# Substitutions in a minibinder against a bacterial cupin

The target is a bacterial cupin domain-containing protein.

Target sequence: MEVLVMITADEIINLMGLKPLFPEGGYYVETYRSPMVLDGRQINLEEGDVRELFSAIYYLLAGRRVSRLHRLRSDEIYHLYLGGPLRMLLLYPDGIGEVITLGVDLAIGQRPQVLVPAGVWQGSWLEGGVDFAFMGTTMAPAYNPDDFELAEREKMVYEYPQFEVIINRLT

Starting binder sequence: QVDPKDLKKLFERGQKIVEEYKDDPDPENAEEALFYAIYKFPKEQNKKSAAFQNLLQEIYSYFVFKAKQ

Modelled complex:
């Protein structure tokens, strides 16, 4: 059997200059932030609030680490580059949710690109046997820490009781 | 920006976790413990200020790398 995995998660962290992402989890680095600025009124924010047009990061999840359940006020597009698949929990308004897979096995319905709409709760993890997932994400409008909300376990289980086991893993 | 007493307490909590896990070969265990020690600490300071969140990010990163040696 030929071994195809040539790089480790630690090597990626070192080569790409990734650092821990707190409180979400995993490792990241911002690679771009657009200097173009949007008026808050155009993007459902208060007048006087501004956001850059978009931002992009590298993101790495490895081992038993998780991306903790959180939501943002911008659309976020994930692109898988190496490893995976990545399992993602998405929780929509009205108690609706789903588990999706970011991956490269197109024949079984995986896709390497996933959109997480603004306001949707999101969290992710790796199944056993997956060493890491290395990906990029782009947010439009750009990431702003004021928009980040980490989920509270008790509230989320109350609203989405059918996902309690996964929520407990991601909180 | 941040109360110096709270900063001291956060550093003490992080150092305690690093010492507790110094012989654990799995770095993920210390990282998880550090998350809870740092994130759950400031109950009354659960403000969403960017400056405070950046400080927590820096403290967490410092102790994660320190735990790895």
């Amino acid at each position: 059997m030929e071994v195809l995995v040539m790089i480790t998660a630690d090597e990626i962290i070192n080569l790409m200059g990734l650092k821990p992402l707190f409180p979400e989890g995993g490792y990241y680095v911002e690679t771009y932030r657009s200097p173009m600025v949007l008026d808050g009124r155009q993007i459902n924010l208060e007048e006087g609030d501004v956001r850059e047009l978009f931002s992009a990061i590298y993101y790495l999840l490895a081992g038993r680490r998780v991306s903790r359940l959180h939501r943002l006020r911008s659309d976020e597009i994930y692109h898988l580059y190496l490893g995976g698949p990545l399992r993602m929990l998405l929780l929509y308004p009205d108690g609706i949710g789903e588990v999706i897979t970011l991956g490269v096995d197109l024949a079984i319905g995986q896709r390497p690109q996933v959109l997480v709409p603004a306001g949707v709760w999101q969290g992710s993890w790796l199944e056993g046997g997956v060493d890491f997932a290395f990906m990029g994400t782009t947010m439009a409008p750009a990431y702003n820490p004021d928009d980040f909300e980490l989920a509270e376990r008790e509230k989320m289980v109350y609203e989405y009781p059918q996902f309690e086991v996964i929520i407990n893993r991601l909180t | 920006q941040v109360d110096p007493k709270d900063l001291k307490k956060l550093f003490e909590r992080g150092q305690k976790i690093v010492e507790e896990y110094k012989d654990d070969p799995d770095p993920e265990n210390a990282e998880e413990a550090l998350f809870y020690a740092i994130y759950k600490f400031p109950k009354e300071q659960n403000k969403k200020s960017a400056a405070f969140q950046n400080l927590l990010q820096e403290i967490y990163s410092y102790f994660v790398f320190k735990a790895k040696q």

All structures and binding changes here were predicted computationally, and none was confirmed by measurement.

## Helix 2 and the target's R64 and R65

There was reason to expect that E28V, in the binder's helix 2, made binding stronger. The glutamate had formed salt bridges with the target's loop residues R64 and R65 and a hydrogen bond to the R64 backbone. Valine gave these up but still packed against both arginines. Arginine has a long hydrocarbon stem, which may suit a compact nonpolar neighbor here. This mutant became the working design.

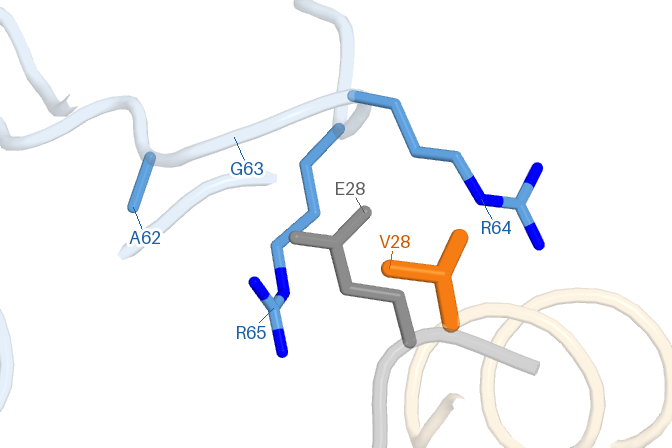
E28V beside the target's R64 and R65, with the old side chain in gray, the new one in orange and target residues in blue. Only one of the repeated predictions is pictured each time, with dashes for its possible hydrogen bonds; some don't hold up in repeat predictions, and the text doesn't count them.

The V28E/Y39E/F65E substitutions sharply reduced predicted affinity. Position 28 recovered its salt bridges, but E39 only grazed the target's F22 and L150, where tyrosine had packed against both and P23. In helix 3, E65 lost the phenylalanine's contacts with the target's P20 and Y27. Undoing E28V and putting charges against nonpolar surface probably both hurt, though their shares could not be separated. The mutant was dropped.

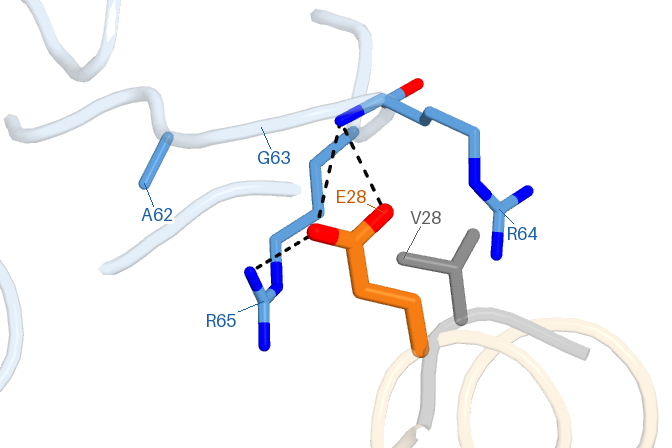
V28E with the target's A62, G63, R64 and R65.

## Around the target's P20 and F22

The modelled interaction of the V64A mutant lost strength against the working design. The valine, in the binder's helix 3, had rested on the target's P20, whereas alanine made no lasting contact. A methyl group was probably too short to reach the proline ring, and V64 stayed.

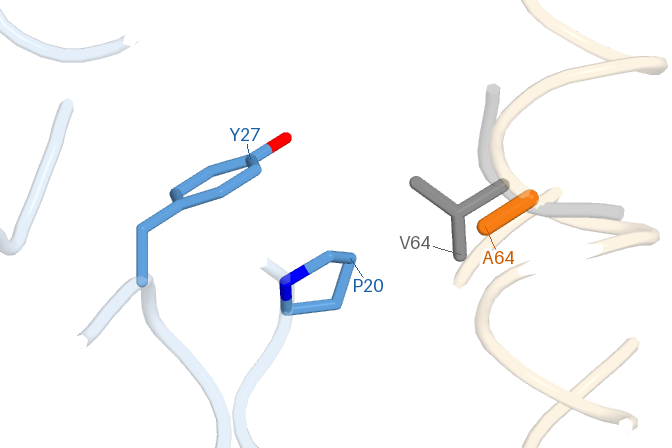
V64A near the target's P20 and Y27.

F35Y/I38V/L56E in the binder was expected to leave affinity about intact. All three positions still packed against the target's F22. Y35 also kept the ring contacts with the target's P23 and R68, though not L150. The combination seemed tolerable because F22 remained covered, but it was not carried forward.

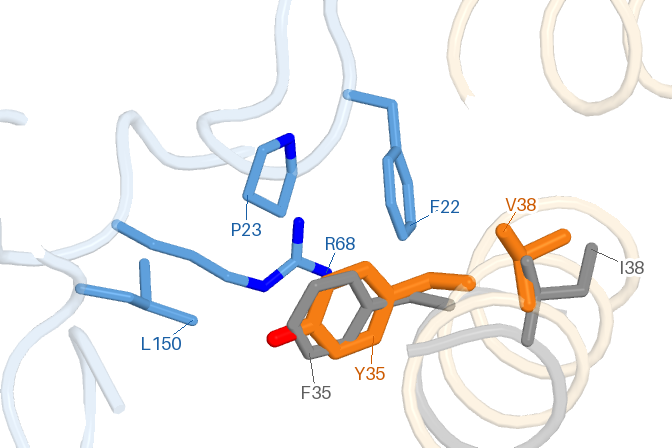
F35Y and I38V with the target's F22, P23, R68 and L150.

Introduced into this binder, E32I/I38L/Y60D was a major predicted setback. Beforehand, E32 had lightly touched the target's R64 and R68, I38 had packed on F22, and Y60 had lain against P20 and F22. The mutant could not be placed on the target with confidence, so its contacts were unknown. Trading an aromatic ring for a short acid on nonpolar surface was a plausible cause, but no substitution was isolated, and none was kept.

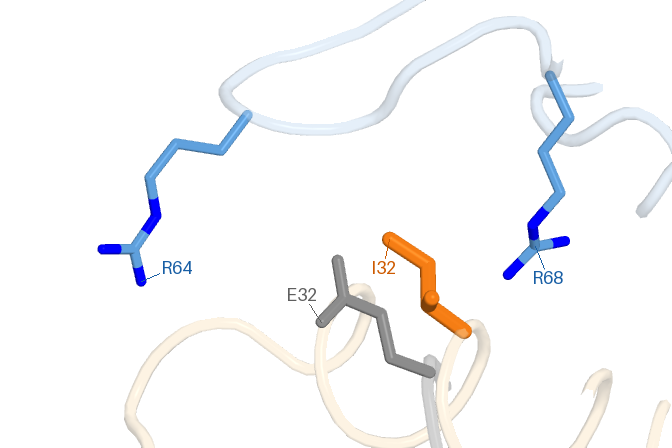
E32I with the target's R64 and R68.

The F65Y mutant looked, by prediction, like neither a better nor a worse binder than the working design. Phenylalanine had packed against the target's P20 and Y27, while tyrosine found no stable contact. That loss cost little, suggesting that this ring near the end of helix 3 was not essential. The working design retained F65.

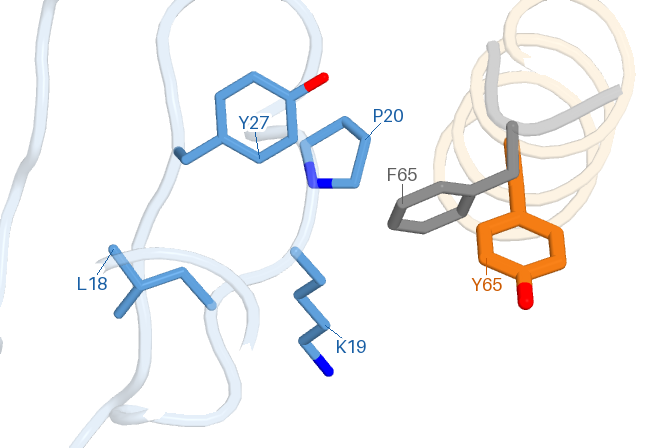
F65Y near the target's L18, K19, P20 and Y27.

There was reason to expect that S61F made binding weaker. The serine in helix 3 had sat against the target's P20, and phenylalanine reached F22 as well. However, the binder's Q57 lost its hydrogen bonds to the backbone of P20 and F22, and its Y60 came off P20. The large ring probably crowded out useful neighbors, so serine stayed.

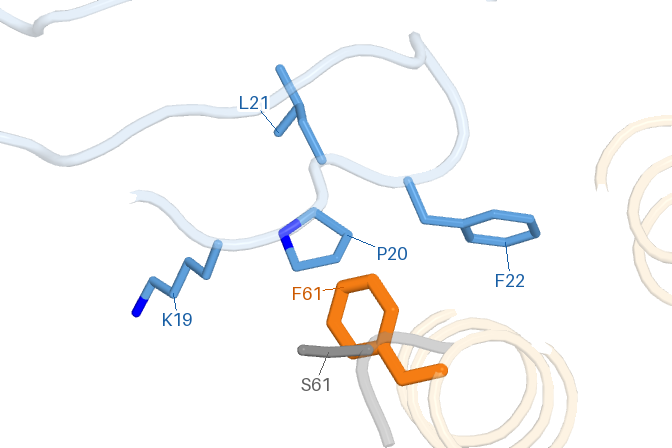
S61F with the target's K19, P20, L21 and F22.

## The target's P145, R65 and neighboring surfaces

The Q53H substitution enhanced predicted affinity. Glutamine in the binder's helix 3 had only brushed the target's P145, whereas histidine packed against it. A flat ring can sit well on proline, which may explain the gain. The binder's F65 also picked up a contact with the target's I13. H53 joined V28 in the working design.

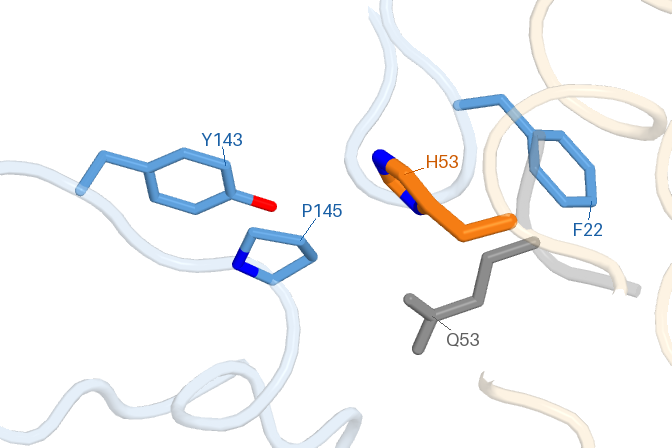
Q53H with the target's F22, Y143 and P145.

The computed interaction of the E31D mutant lost strength against the working design. Both acids, in helix 2, formed a salt bridge with the target's R65, and the only contact lost was between the binder's F65 and the target's I13. The shorter aspartate may have strained to reach its partner, but the contacts did not clearly explain the result. E31 was retained.

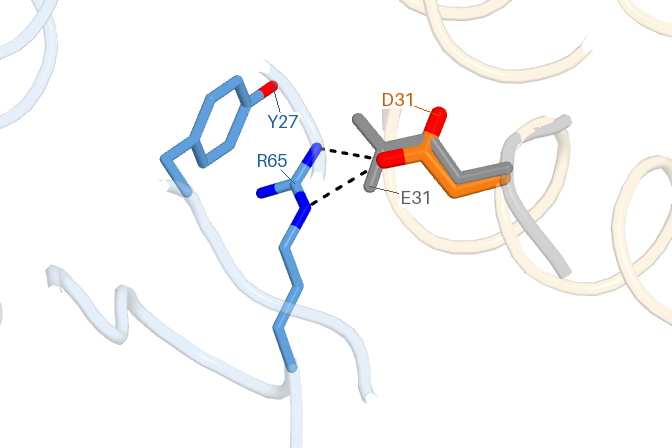
E31D with the target's Y27 and R65.

F35E in the binder was expected to lower affinity greatly. The phenylalanine in helix 2 had packed against the target's F22, P23, R68 and L150. Glutamate kept P23 and R68 and formed salt bridges with R65 and R68, but lost F22 and L150, while the binder's E31 lost its bridge to R65. Since tyrosine had been tolerated in an earlier combination, the site appeared to need a ring more than extra charge pairs. F35 stayed.

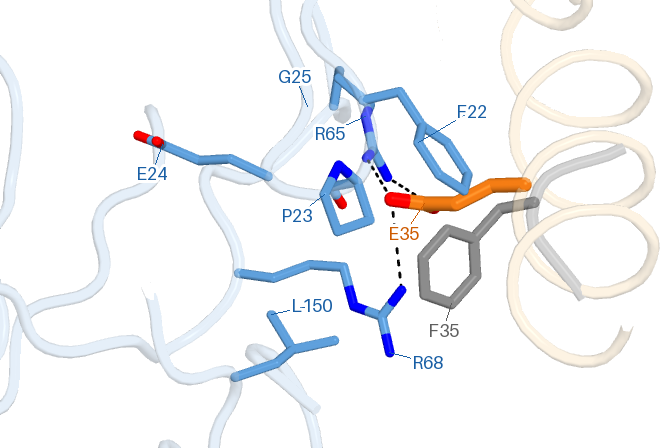
F35E among the target's F22, P23, R65, R68 and L150.

Introduced into this binder, V64M was a predicted setback. Methionine still touched the target's P20, as valine had, but the neighboring binder residue F65 came away from the target's I13, K19 and P20. That alone was a weak explanation, given the neutral F65Y result. With alanine also worse, valine's compact, branched shape seemed the better fit, and it was kept.

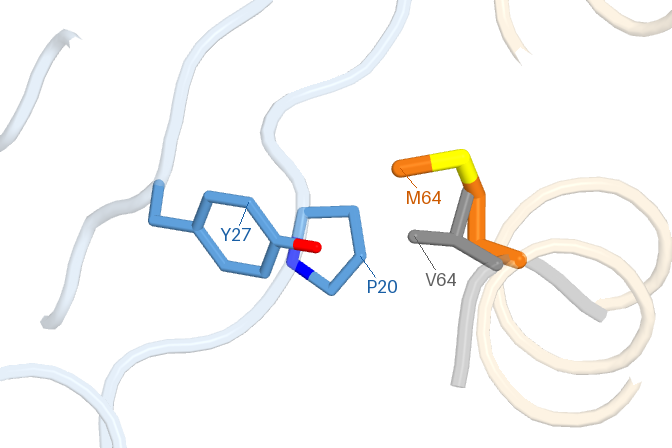
V64M beside the target's P20 and Y27.

The E31K mutant looked like a far worse binder than the working design in the prediction, and no reliable bound structure emerged. Lysine put a positive charge where glutamate had paired with the target's R65, making repulsion a likely cause. Together with E31D, this pointed to a preference for both the charge and the length of glutamate, which remained in place.

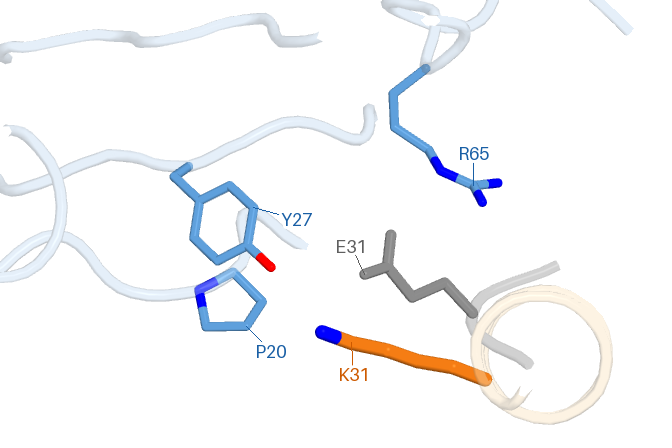
E31K with the target's P20, Y27 and R65.

## The target's R68 and T171

There was reason to expect that E32D/Y36R/P42K, all in helix 2, made binding stronger. D32 formed a salt bridge with the target's R68, which E32 had scarcely reached. Y36 had grazed the target's T171, whereas R36 hydrogen-bonded to its backbone, despite lying near the like-charged R153. K42 lightly touched the target's F22, where proline had made no stable contact. The new polar bonds may have helped, as might removing a proline from a helix, but no single substitution could be credited. All three entered the working design.

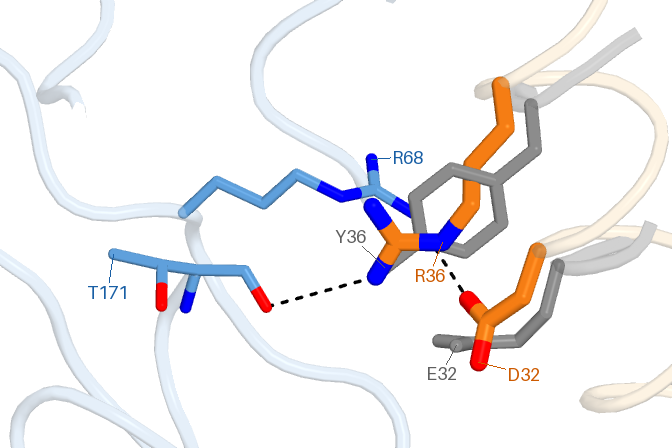
Y36R and E32D with the target's R68 and T171.

## Along the binder's helices

The Q57L substitution was roughly neutral for predicted affinity. Glutamine in helix 3 had hydrogen-bonded to the backbone of the target's P20 and F22 and packed on F22. Leucine could not form those bonds but packed against the target's L21, F22 and Y28. The added nonpolar contact apparently offset the loss, and the working design kept Q57.

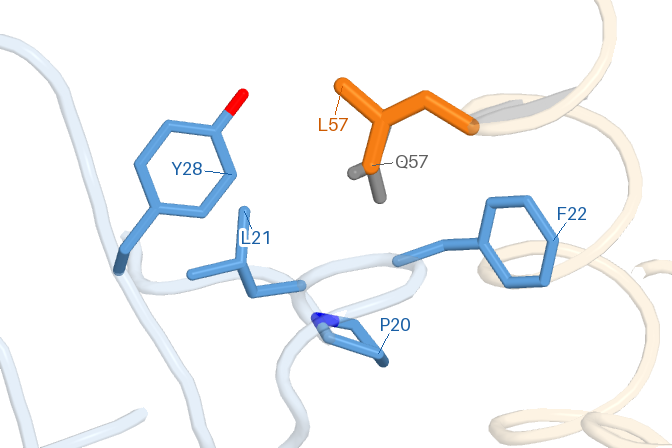
Q57L with the target's P20, L21, F22 and Y28.

The modelled interaction of the R36A/Y60A/F65S mutant lost strength against the working design. A36 lost the hydrogen bond to the target's T171. A60 touched only F22, where tyrosine had also covered P20 and L21, and S65 lost the contacts with K19, P20 and Y27. The binder's K68 also lost its salt bridge to the target's D10. The smaller side chains probably left too much surface uncovered, though the cost could not be assigned to any one. The mutant was set aside.

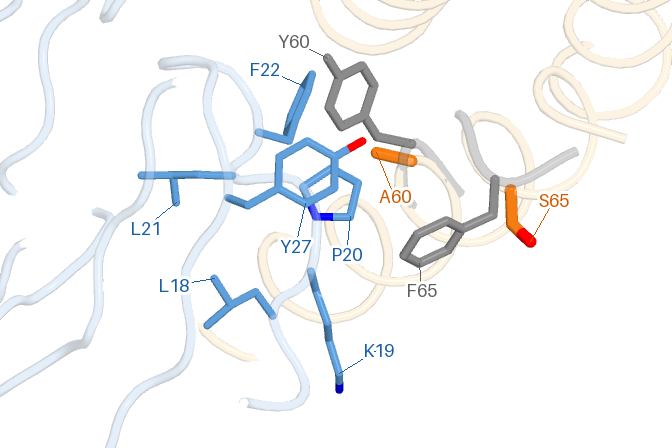
Y60A and F65S near the target's K19, P20, L21, F22 and Y27.

K9A in the binder was expected to leave affinity essentially intact. Neither lysine nor alanine at this helix 1 position made lasting contact with the target, which fitted the neutral result. It was not adopted.

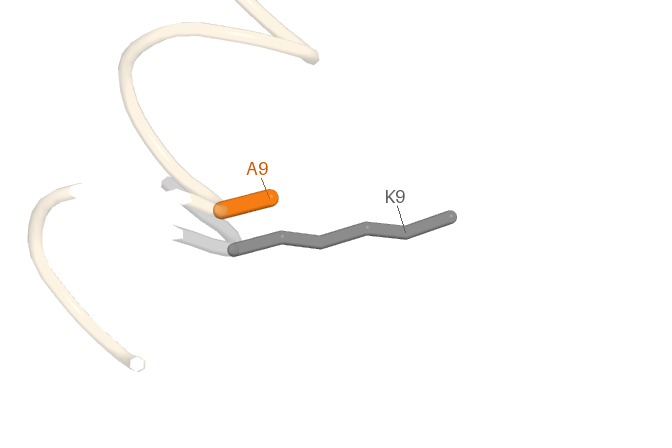
K9A, with no target residue close enough to be drawn.

## The whole interface

The best design carried E28V/E32D/Y36R/P42K/Q53H and was predicted to bind far better than the starting binder, with a confidently modelled interface.

Final binder sequence: QVDPKDLKKLFERGQKIVEEYKDDPDPVNAEDALFRAIYKFKKEQNKKSAAFHNLLQEIYSYFVFKAKQ

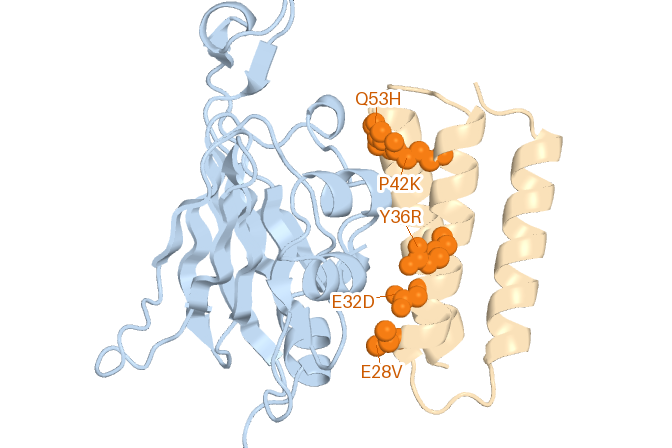
The final complex, with the target in pale blue, the binder in pale orange and side chains that differ from the start as orange spheres.

The predictions favor nonpolar coverage of the target's P20, F22 and P23. The binder's F35, Y39 and Y60 supplied aromatic rings there, supported by I38 and L56, although only F35 was tested alone. Near the target's P20, size mattered: position 61 preferred serine to phenylalanine, and position 64 preferred valine to a shorter or longer side chain. Position 57 accepted either backbone hydrogen bonds or nonpolar packing, while histidine at 53 suited the target's P145.

At the target's arginines, the predictions favor a mixture: valine at binder position 28 against R64 and R65, and glutamate at 31 paired with R65. D32 facing the target's R68 and R36 reaching its T171 were favored as part of a group with K42. They argue against a positive charge at 31, bulk at 61, and replacing the interface's aromatic rings with acids or small residues, even where new salt bridges would form.